# Substitutions in a nanobody against a Streptomycetaceae acyl carrier protein

The starting design is a nanobody (VHH) that sets all three CDR loops against a largely helical face of its target, an acyl carrier protein from Streptomycetaceae. All structures and binding effects described here are computed predictions, and none has been measured.

Target sequence: MTEQQLTAYLVEFIADILDLPPGEVGTDVPLEYLGVDSATALVLVTCLSEYLRREVRPVEVFDHPSVQELAEHLAGPVSEGAGAA

Starting binder sequence: EVQLQASGGGFVQPGGSLRLSCAASGSTLGFLSMGWFRQAPGKEREFVSAISLLTGRRSYYADSVKGRFTISRDNSKNTVYLQMNSLRAEDTATYYCAPASPVTLEPVYDYWGQGTQVTVSS

Folding the sequences together gives this model.
């Protein structure tokens, strides 16, 4: 999956869940600011795991809390993400 | 493995109606945006319709089918539907369902399952 494909997926998810036009989903703001609460974030993790056909853990969303950051993280493994905490 | 099964095709006269169903094993379709695609003999596979994930708030249609076809989903049955009304000869094709990006209208993965044949002829 490319970062661009993942960005599109995340925008669609947020737009659908929050009933927003996709163009109103800011990709550089925290998901929490967009209205994504922790219950919704867990639904996102489940949907991402199915979309990517691999396990996505909740910590990956919490550590990368914007569409842009999360898409960049999911597009490829980065050792810096694992070690930055 | 994921197995996608399109069904509900058949022989129908012009102006007729059919409802296609897409069911899956090994996957929960409600977590995916889903699309319908079709391919006539000797032609490239083309996009027909897509529905957004979860409750399916957003639906997308190729211009050639807009107003005649309706996509829907029933997540309790793990199934996506395509209601085809006012069918025309040019709708004759094998129809496939697959996970699709509603932004690009492209399939996400290159697996299609078996299609279902729709033949519209007098």
């Amino acid at each position: 999956m490319t970062e661009q494909q993942l960005t599109a997926y995340l925008v669609e998810f947020i737009a659908d869940i929050l009933d927003l036009p996709p163009g109103e989903v800011g990709t550089d703001v925290p998901l929490e600011y967009l209205g994504v609460d922790s219950a919704t974030a867990l639904v996102l993790v489940t949907c991402l795991s199915e979309y990517l056909r691999r396990e996505v853990r909740p910590v990956e969303v919490f550590d990368h809390p914007s569409v842009q950051e999360l898409a960049e993280h999911l597009a490829g493994p980065v050792s810096e993400g694992a070690g930055a905490a | 493995e994921v197995q996608l099964q399109a069904s509900g095709g058949g022989f129908v006269q012009p102006g007729g109606s059919l409802r296609l169903s897409c069911a899956a094993s090994g996957s929960t379709l409600g977590f995916l945006s889903m699309g319908w695609f079709r391919q006539a003999p000797g032609k490239e596979r083309e996009f027909v319709s897509a529905i957004s994930l979860l409750t399916g708030r957003r639906s997308y249609y190729a211009d050639s089918v807009k107003g005649r076809f309706t996509i829907s989903r029933d997540n309790s049955k793990n199934t996506v539907y395509l209601q085809m009304n006012s069918l025309r000869a040019e709708d004759t094709a094998t129809y496939y369902c697959a996970p699709a990006s509603p932004v690009t209208l492209e399939p996400v993965y290159d697996y299609w399952g078996q299609g279902t044949q729709v033949t519209v002829s007098s």

Residues are numbered sequentially along each chain, not by an antibody scheme. In CDR1, Phe31 and Leu32 lie against the target helix bearing Glu50 and Tyr51. In CDR2, Leu54 covers target Phe13 and Ile17, Ser52 hydrogen-bonds to target Asp16, and Arg57 forms a salt bridge with target Asp19. CDR3 reaches target Ala8, Glu12, Tyr51 and Arg53.

Each trial makes substitutions in the best binder so far, called the reference, and is compared with it.

## Trial 1: Leu32Lys and Ser52Arg

Upon Leu32Lys and Ser52Arg, the complex is predicted to form less readily. In the reference, Leu32 rests on target Glu50 and Tyr51, and Ser52 bonds to target Asp16. Positive charges might seem suited to these acidic neighbours, but the longer side chains may not fit. The variant has no reliable pose with which to check this.

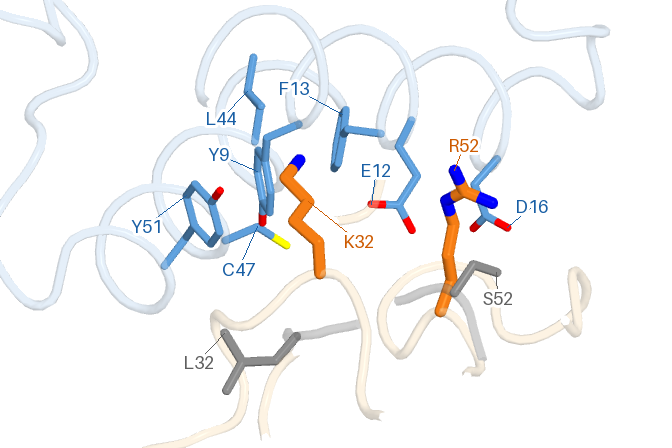
Leu32Lys and Ser52Arg laid onto the reference pose near target Tyr9, Glu12, Phe13, Asp16 and Tyr51, with old side chains gray, new ones orange and target residues blue. Here and below, any dashes link polar atoms that lie close in one sampled model; the text goes by what most predictions agree on, which may be fewer bonds.

## Trial 2: Leu54Phe and Val108Trp

The binder is altered by Leu54Phe and Val108Trp. Its predicted grip is thereby loosened. Leu54 lies against target Phe13 and Ile17, and Val108 against target Tyr51. Both replacements are larger aromatics, so crowding is plausible, although their placement is uncertain.

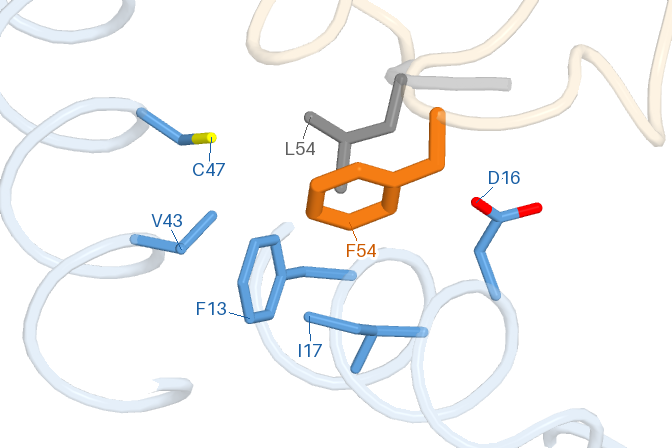
Leu54Phe beside target Phe13, Asp16, Ile17, Val43 and Cys47.

## Trial 3: Ser33Gly and Pro102Leu

After Ser33Gly and Pro102Leu, the binder is expected to hold on about as tightly as the reference does. Ser33 only grazes target Glu12, while Pro102 rests against it. The new contacts cannot be assigned with confidence, and neither substitution is kept.

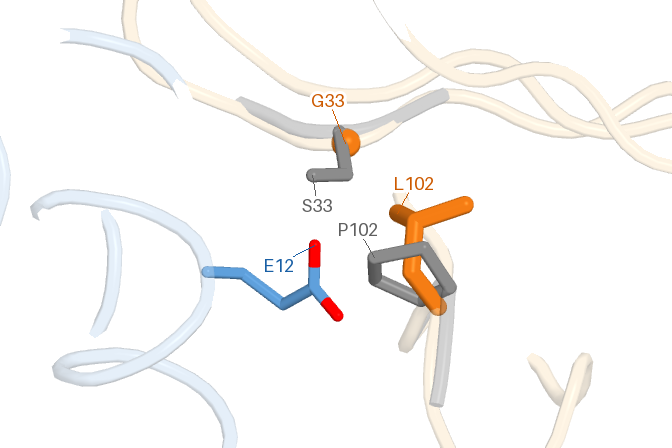
Ser33Gly and Pro102Leu around target Glu12.

## Trial 4: Gly26Ser and Val108Ile

Gly26Ser and Val108Ile leave the predicted hold about as it was. Gly26 makes marginal contact with target Arg53, and isoleucine adds just one carbon to the side chain facing target Tyr51. Such modest changes may matter little, though no dependable pose confirms this. The starting design remains the reference.

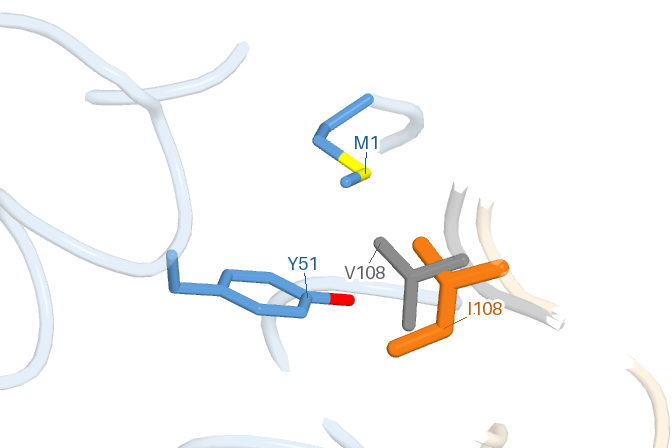
Val108Ile with target Met1 and Tyr51.

## Trial 5: Leu29Pro and Pro102Val

Upon Leu29Pro and Pro102Val, the modelled complex forms far more readily. Leu29 has no steady target contact, whereas Pro29 lies against target Glu50. Val102 keeps the packing against target Glu12 and adds a backbone hydrogen bond to it, plausibly because valine has the amide NH that proline lacks.

The pose also shifts. The backbone of binder Gly30 now bonds to target Tyr9 and Glu50. Binder Phe31 gives up its contacts with target Tyr9 and Thr46 and settles on Tyr51, and binder Ser27 loses its bond to target Glu50. The gain cannot be assigned to either substitution alone, and both enter the new reference.

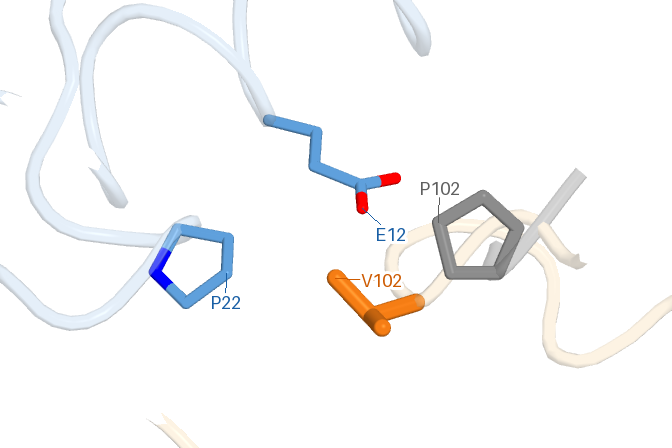
Pro102Val with target Glu12 and Pro22.

## Trial 6: Leu32Arg and Arg58Tyr

The binder receives Leu32Arg and Arg58Tyr. Its computed grip is greatly loosened. In the shifted reference, Leu32 nestles among target Tyr9, Glu12 and Phe13, while Arg58 forms a salt bridge with target Asp19 and bonds to the backbone of target Leu20. The variant cannot be placed reliably, but it presumably puts a charge in a partly hydrophobic site while removing a well-paired one.

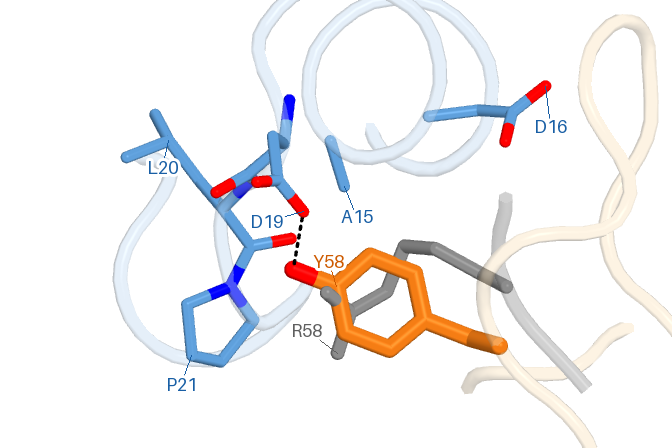
Arg58Tyr near target Ala15, Asp16, Asp19, Leu20 and Pro21.

## Trial 7: Pro29Glu and Ala100Pro

After Pro29Glu and Ala100Pro, the binder is predicted to hold the target about as tightly as the reference does. Glu29 still lies against target Glu50, despite their like charges, and Pro100 brushes target Glu12 as alanine does. Binder Gly30 and Phe31 lose contacts, perhaps offset by new CDR2 packing against target Asp16. Proline thus seems dispensable at position 29, but the reference is unchanged.

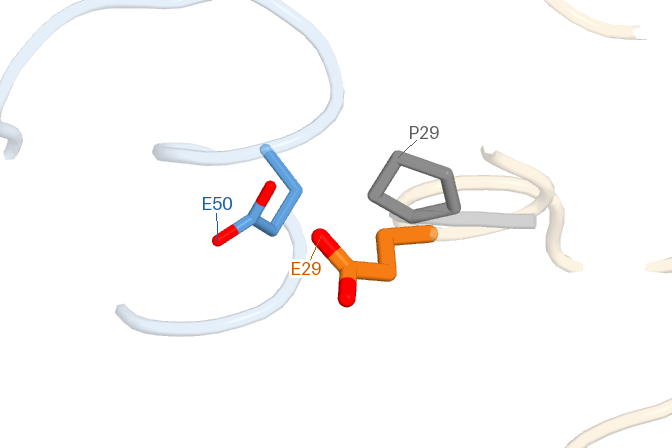
Pro29Glu next to target Glu50.

## Trial 8: Val102Phe and Leu105Gly

Val102Phe and Leu105Gly leave the modelled hold looser than that of the reference. Phe102 retains the backbone bond to target Glu12 and extends to target Ala15 and Pro22, while position 105 has no steady contact in either form. Several CDR2 contacts rearrange, and binder Val103 leaves target Val11. The ring may gain its extra reach at its neighbours' expense.

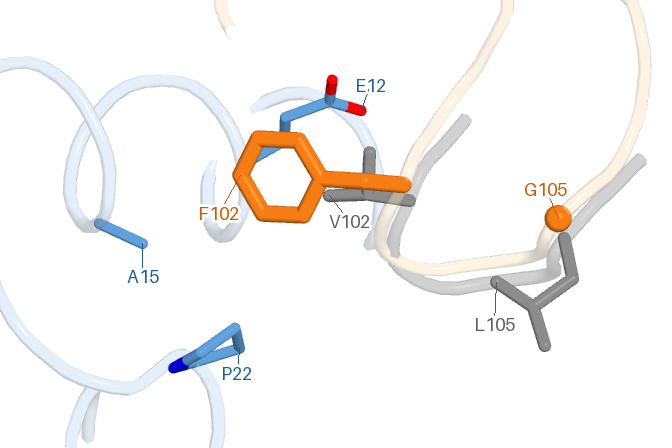
Val102Phe and Leu105Gly with target Glu12, Ala15 and Pro22.

## Trial 9: Leu54Tyr and Arg58Glu

Upon Leu54Tyr and Arg58Glu, the complex is expected to form far less readily. Tyr54 stays on target Ile17 but trades Phe13 for Val43. Glu58 loses the salt bridge and the bond to the target backbone, and brings a negative charge close to target Asp16 and Asp19. Repulsion from this acidic patch probably contributes.

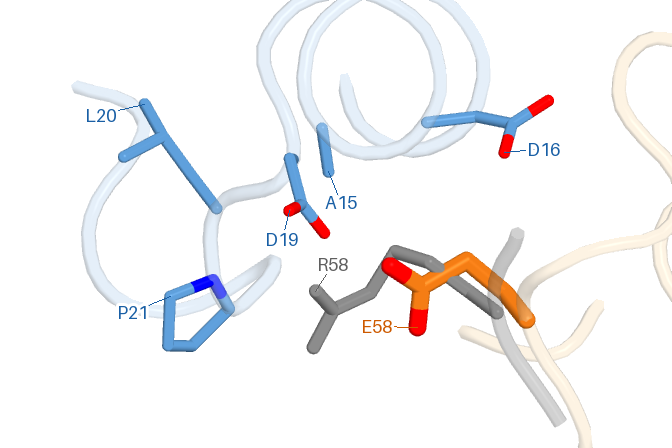
Arg58Glu near target Asp16, Asp19 and Leu20.

## Trial 10: Leu32Val and Val102Gly

The binder is altered by Leu32Val and Val102Gly. Its predicted grip becomes much looser. Val32 still meets target Tyr9, Glu12 and Phe13, with a shorter side chain. Gly102 keeps the backbone bond to target Glu12 but has no side chain to pack there, and binder Arg58 loses contacts with target Asp19 and Leu20. Poorer filling of the interface and a more flexible CDR3 are possible causes.

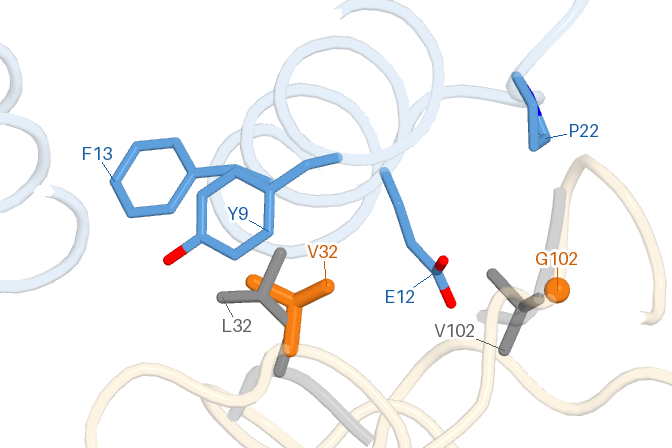
Leu32Val and Val102Gly with target Tyr9, Glu12, Phe13 and Pro22.

## Trial 11: Phe31Tyr and Ser33Gln

After Phe31Tyr and Ser33Gln, the binder is computed to hold on more tightly than the reference does. Tyr31 preserves the aromatic contact with target Tyr51, and Gln33 lies against target Glu12 where serine makes a hydrogen bond. These local changes do not clearly explain the gain. It may arise in CDR2, where Ser52 adds packing against target Asp16, and Leu54 bonds to that residue through its backbone and reaches target Cys47, although Thr55 loses a backbone bond. This variant becomes the reference.

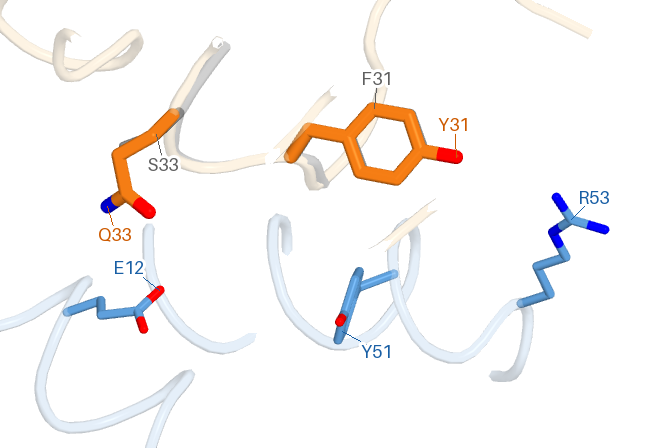
Phe31Tyr and Ser33Gln with target Glu12, Tyr51 and Arg53.

## Trial 12: Arg58Tyr and Ser101Val

Arg58Tyr and Ser101Val leave the predicted hold far looser. Tyr58 maintains the bond to the backbone of target Leu20 but cannot form the salt bridge with target Asp19. Val101 loses serine's hydrogen bond to target Glu12 and makes no steady contact. Each substitution deprives a target carboxylate of a partner, so both may contribute.

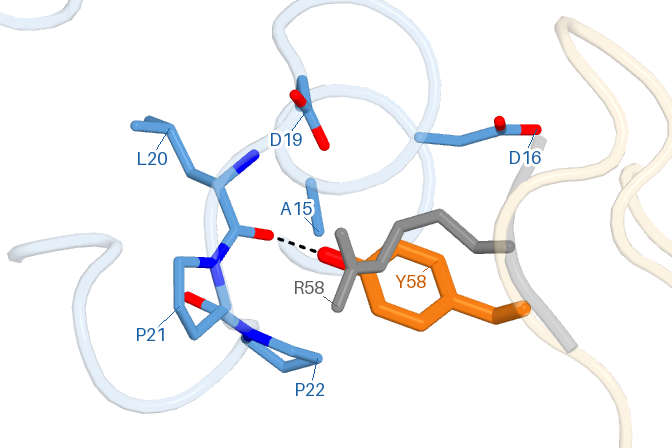
Arg58Tyr beside target Ala15, Asp16, Asp19, Leu20 and Pro22.

## Trial 13: Thr55Tyr and Val103Lys

Upon Thr55Tyr and Val103Lys, the modelled complex forms much less readily. Tyr55 still lies on target Asp16 and Ile17, but a backbone bond to Asp16 replaces threonine's side-chain bond. Lys103 keeps valine's contacts and adds target Val11, without forming a salt bridge to nearby Glu12. Binder Gln33 and Leu54 both lose contacts, suggesting that the added bulk disturbs the surrounding fit.

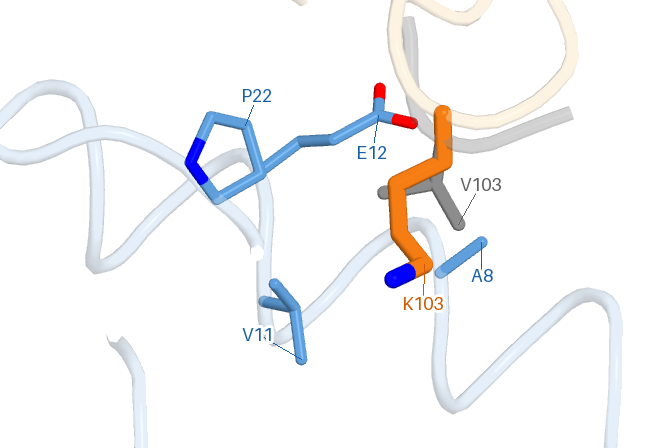
Val103Lys with target Ala8, Val11, Glu12 and Pro22.

## Trial 14: Leu54Arg and Arg58Tyr

The binder receives Leu54Arg and Arg58Tyr. Its expected grip is sharply loosened. Leu54 covers target Phe13, Ile17 and Cys47, whereas Arg54 makes only glancing contacts, as might be expected of a charge on a nonpolar patch. Tyr58 packs broadly and hydrogen-bonds to target Asp19 and Leu20, but this apparently cannot make up for losing both the leucine packing and the salt bridge.

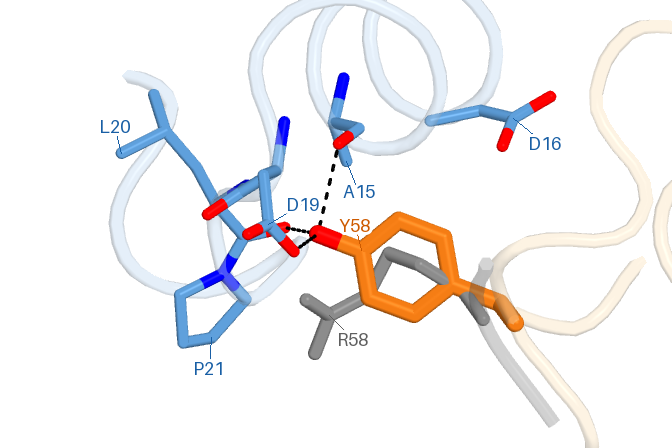
Arg58Tyr among target Ala15, Asp16, Asp19, Leu20 and Pro21.

## Trial 15: Gly30Lys and Leu32Met

After Gly30Lys and Leu32Met, the binder is predicted to hold on far more loosely than the reference does. The backbone bonds from Gly30 to target Tyr9 and Glu50 may depend on glycine's small size or conformational freedom. Methionine may also fit target Tyr9 and Phe13 less well than branched leucine. Without a trustworthy pose, both explanations remain tentative.

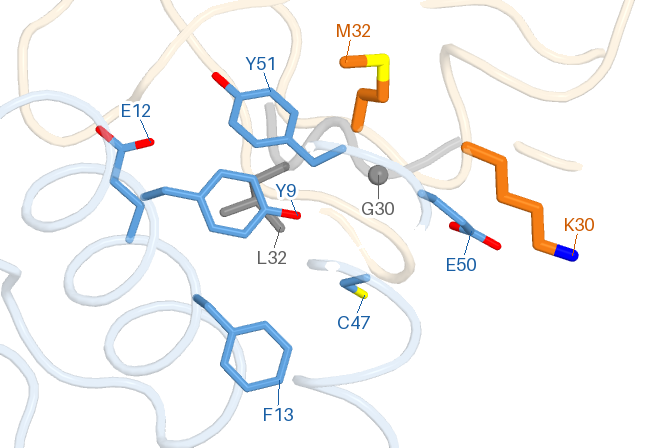
Gly30Lys and Leu32Met laid onto the reference pose near target Tyr9, Glu12, Phe13 and Glu50.

## Trial 16: Tyr31Ser and Thr55Ser

Tyr31Ser and Thr55Ser leave the computed hold much looser. Ser31 lacks the ring that lies against target Tyr51. Ser55 retains a hydroxyl but lacks the methyl group that may help threonine pack against target Asp16 and Ile17. Lost packing is a reasonable inference, although the new contacts are unresolved.

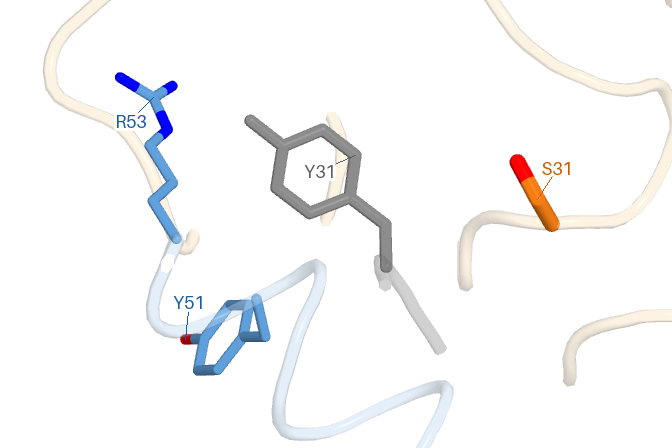
Tyr31Ser laid onto the reference pose beside target Tyr51 and Arg53.

## Trial 17: Leu105Gly and Val108Glu

Upon Leu105Gly and Val108Glu, the complex is predicted to form more readily. Val108 only skims target Tyr51, whereas the longer Glu108 both rests against it and hydrogen-bonds to it. This may outweigh the nearby like charge of target Glu12. Binder Thr55 also regains its backbone bond to target Asp16. Position 105 makes no steady contact before or after, so Glu108 is the likelier contributor, but an effect of glycine on loop shape is not excluded. Both substitutions enter the reference.

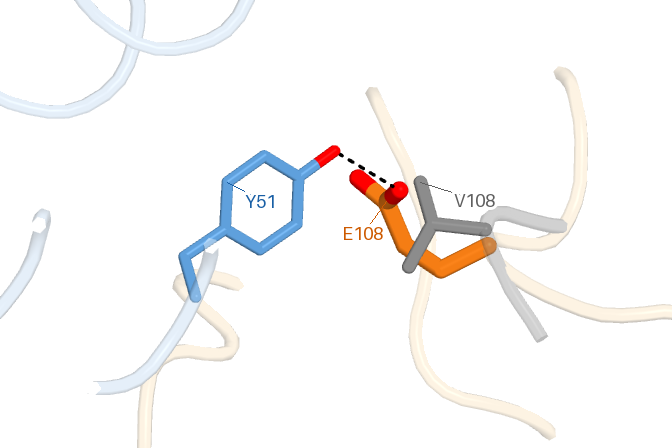
Val108Glu next to target Tyr51.

## Trial 18: Ser52Ile and Glu108Ile

The binder is altered by Ser52Ile and Glu108Ile. Its modelled grip is thereby greatly loosened. The variant's pose is uncertain, but isoleucine side chains cannot reproduce the hydrogen bonds from Ser52 to target Asp16 or from Glu108 to target Tyr51, which may account for the loss.

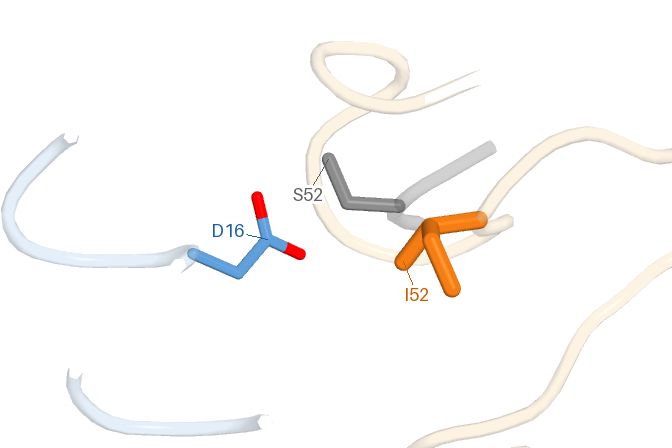
Ser52Ile next to target Asp16.

## The resulting design and what the target favors

The best design is that of trial 17, which is predicted to bind far better than the starting design and has a confidently modelled interface. It carries Leu29Pro, Phe31Tyr, Ser33Gln, Pro102Val, Leu105Gly and Val108Glu.

Final binder sequence: EVQLQASGGGFVQPGGSLRLSCAASGSTPGYLQMGWFRQAPGKEREFVSAISLLTGRRSYYADSVKGRFTISRDNSKNTVYLQMNSLRAEDTATYYCAPASVVTGEPEYDYWGQGTQVTVSS

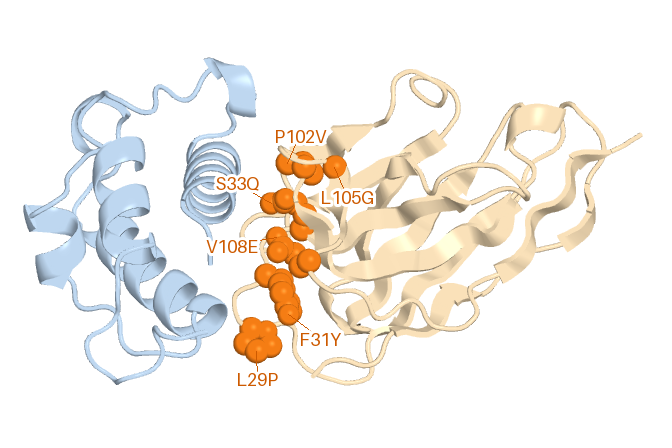
The whole final complex, with the target pale blue, the binder pale orange and the side chains that differ from the start as orange spheres.

Because the substitutions come in pairs, preferences at single positions are inferences. The predictions favor a binder that gives the target's acidic residues well-placed polar partners. Target Glu12 takes hydrogen bonds from binder Ser101 and the backbone of Val102 and Val103. Target Asp16 is served by the small hydroxyl side chains of binder Ser52 and Thr55, and target Asp19 by the positive charge of binder Arg58.

On the adjoining nonpolar surface, the predictions favor leucines at binder positions 32 and 54, covering target Tyr9, Phe13, Ile17 and Cys47. Target Tyr51 is best met by an aromatic ring at binder position 31 and a hydrogen-bonding side chain such as glutamate at 108. Glycine appears to suit position 30 and valine position 102, while position 29 seems more tolerant.

The predictions disfavor variants that replace Arg58, put charges at 32 or 54, or add bulk at 30, 52, 54 or 55. They also disfavor those that remove the ring at 31, or take position 102 down to glycine or up to phenylalanine. Although this face of the target is acidic, every variant that introduces a lysine or arginine is predicted to bind more weakly, so added positive charge appears to be no substitute for a close fit.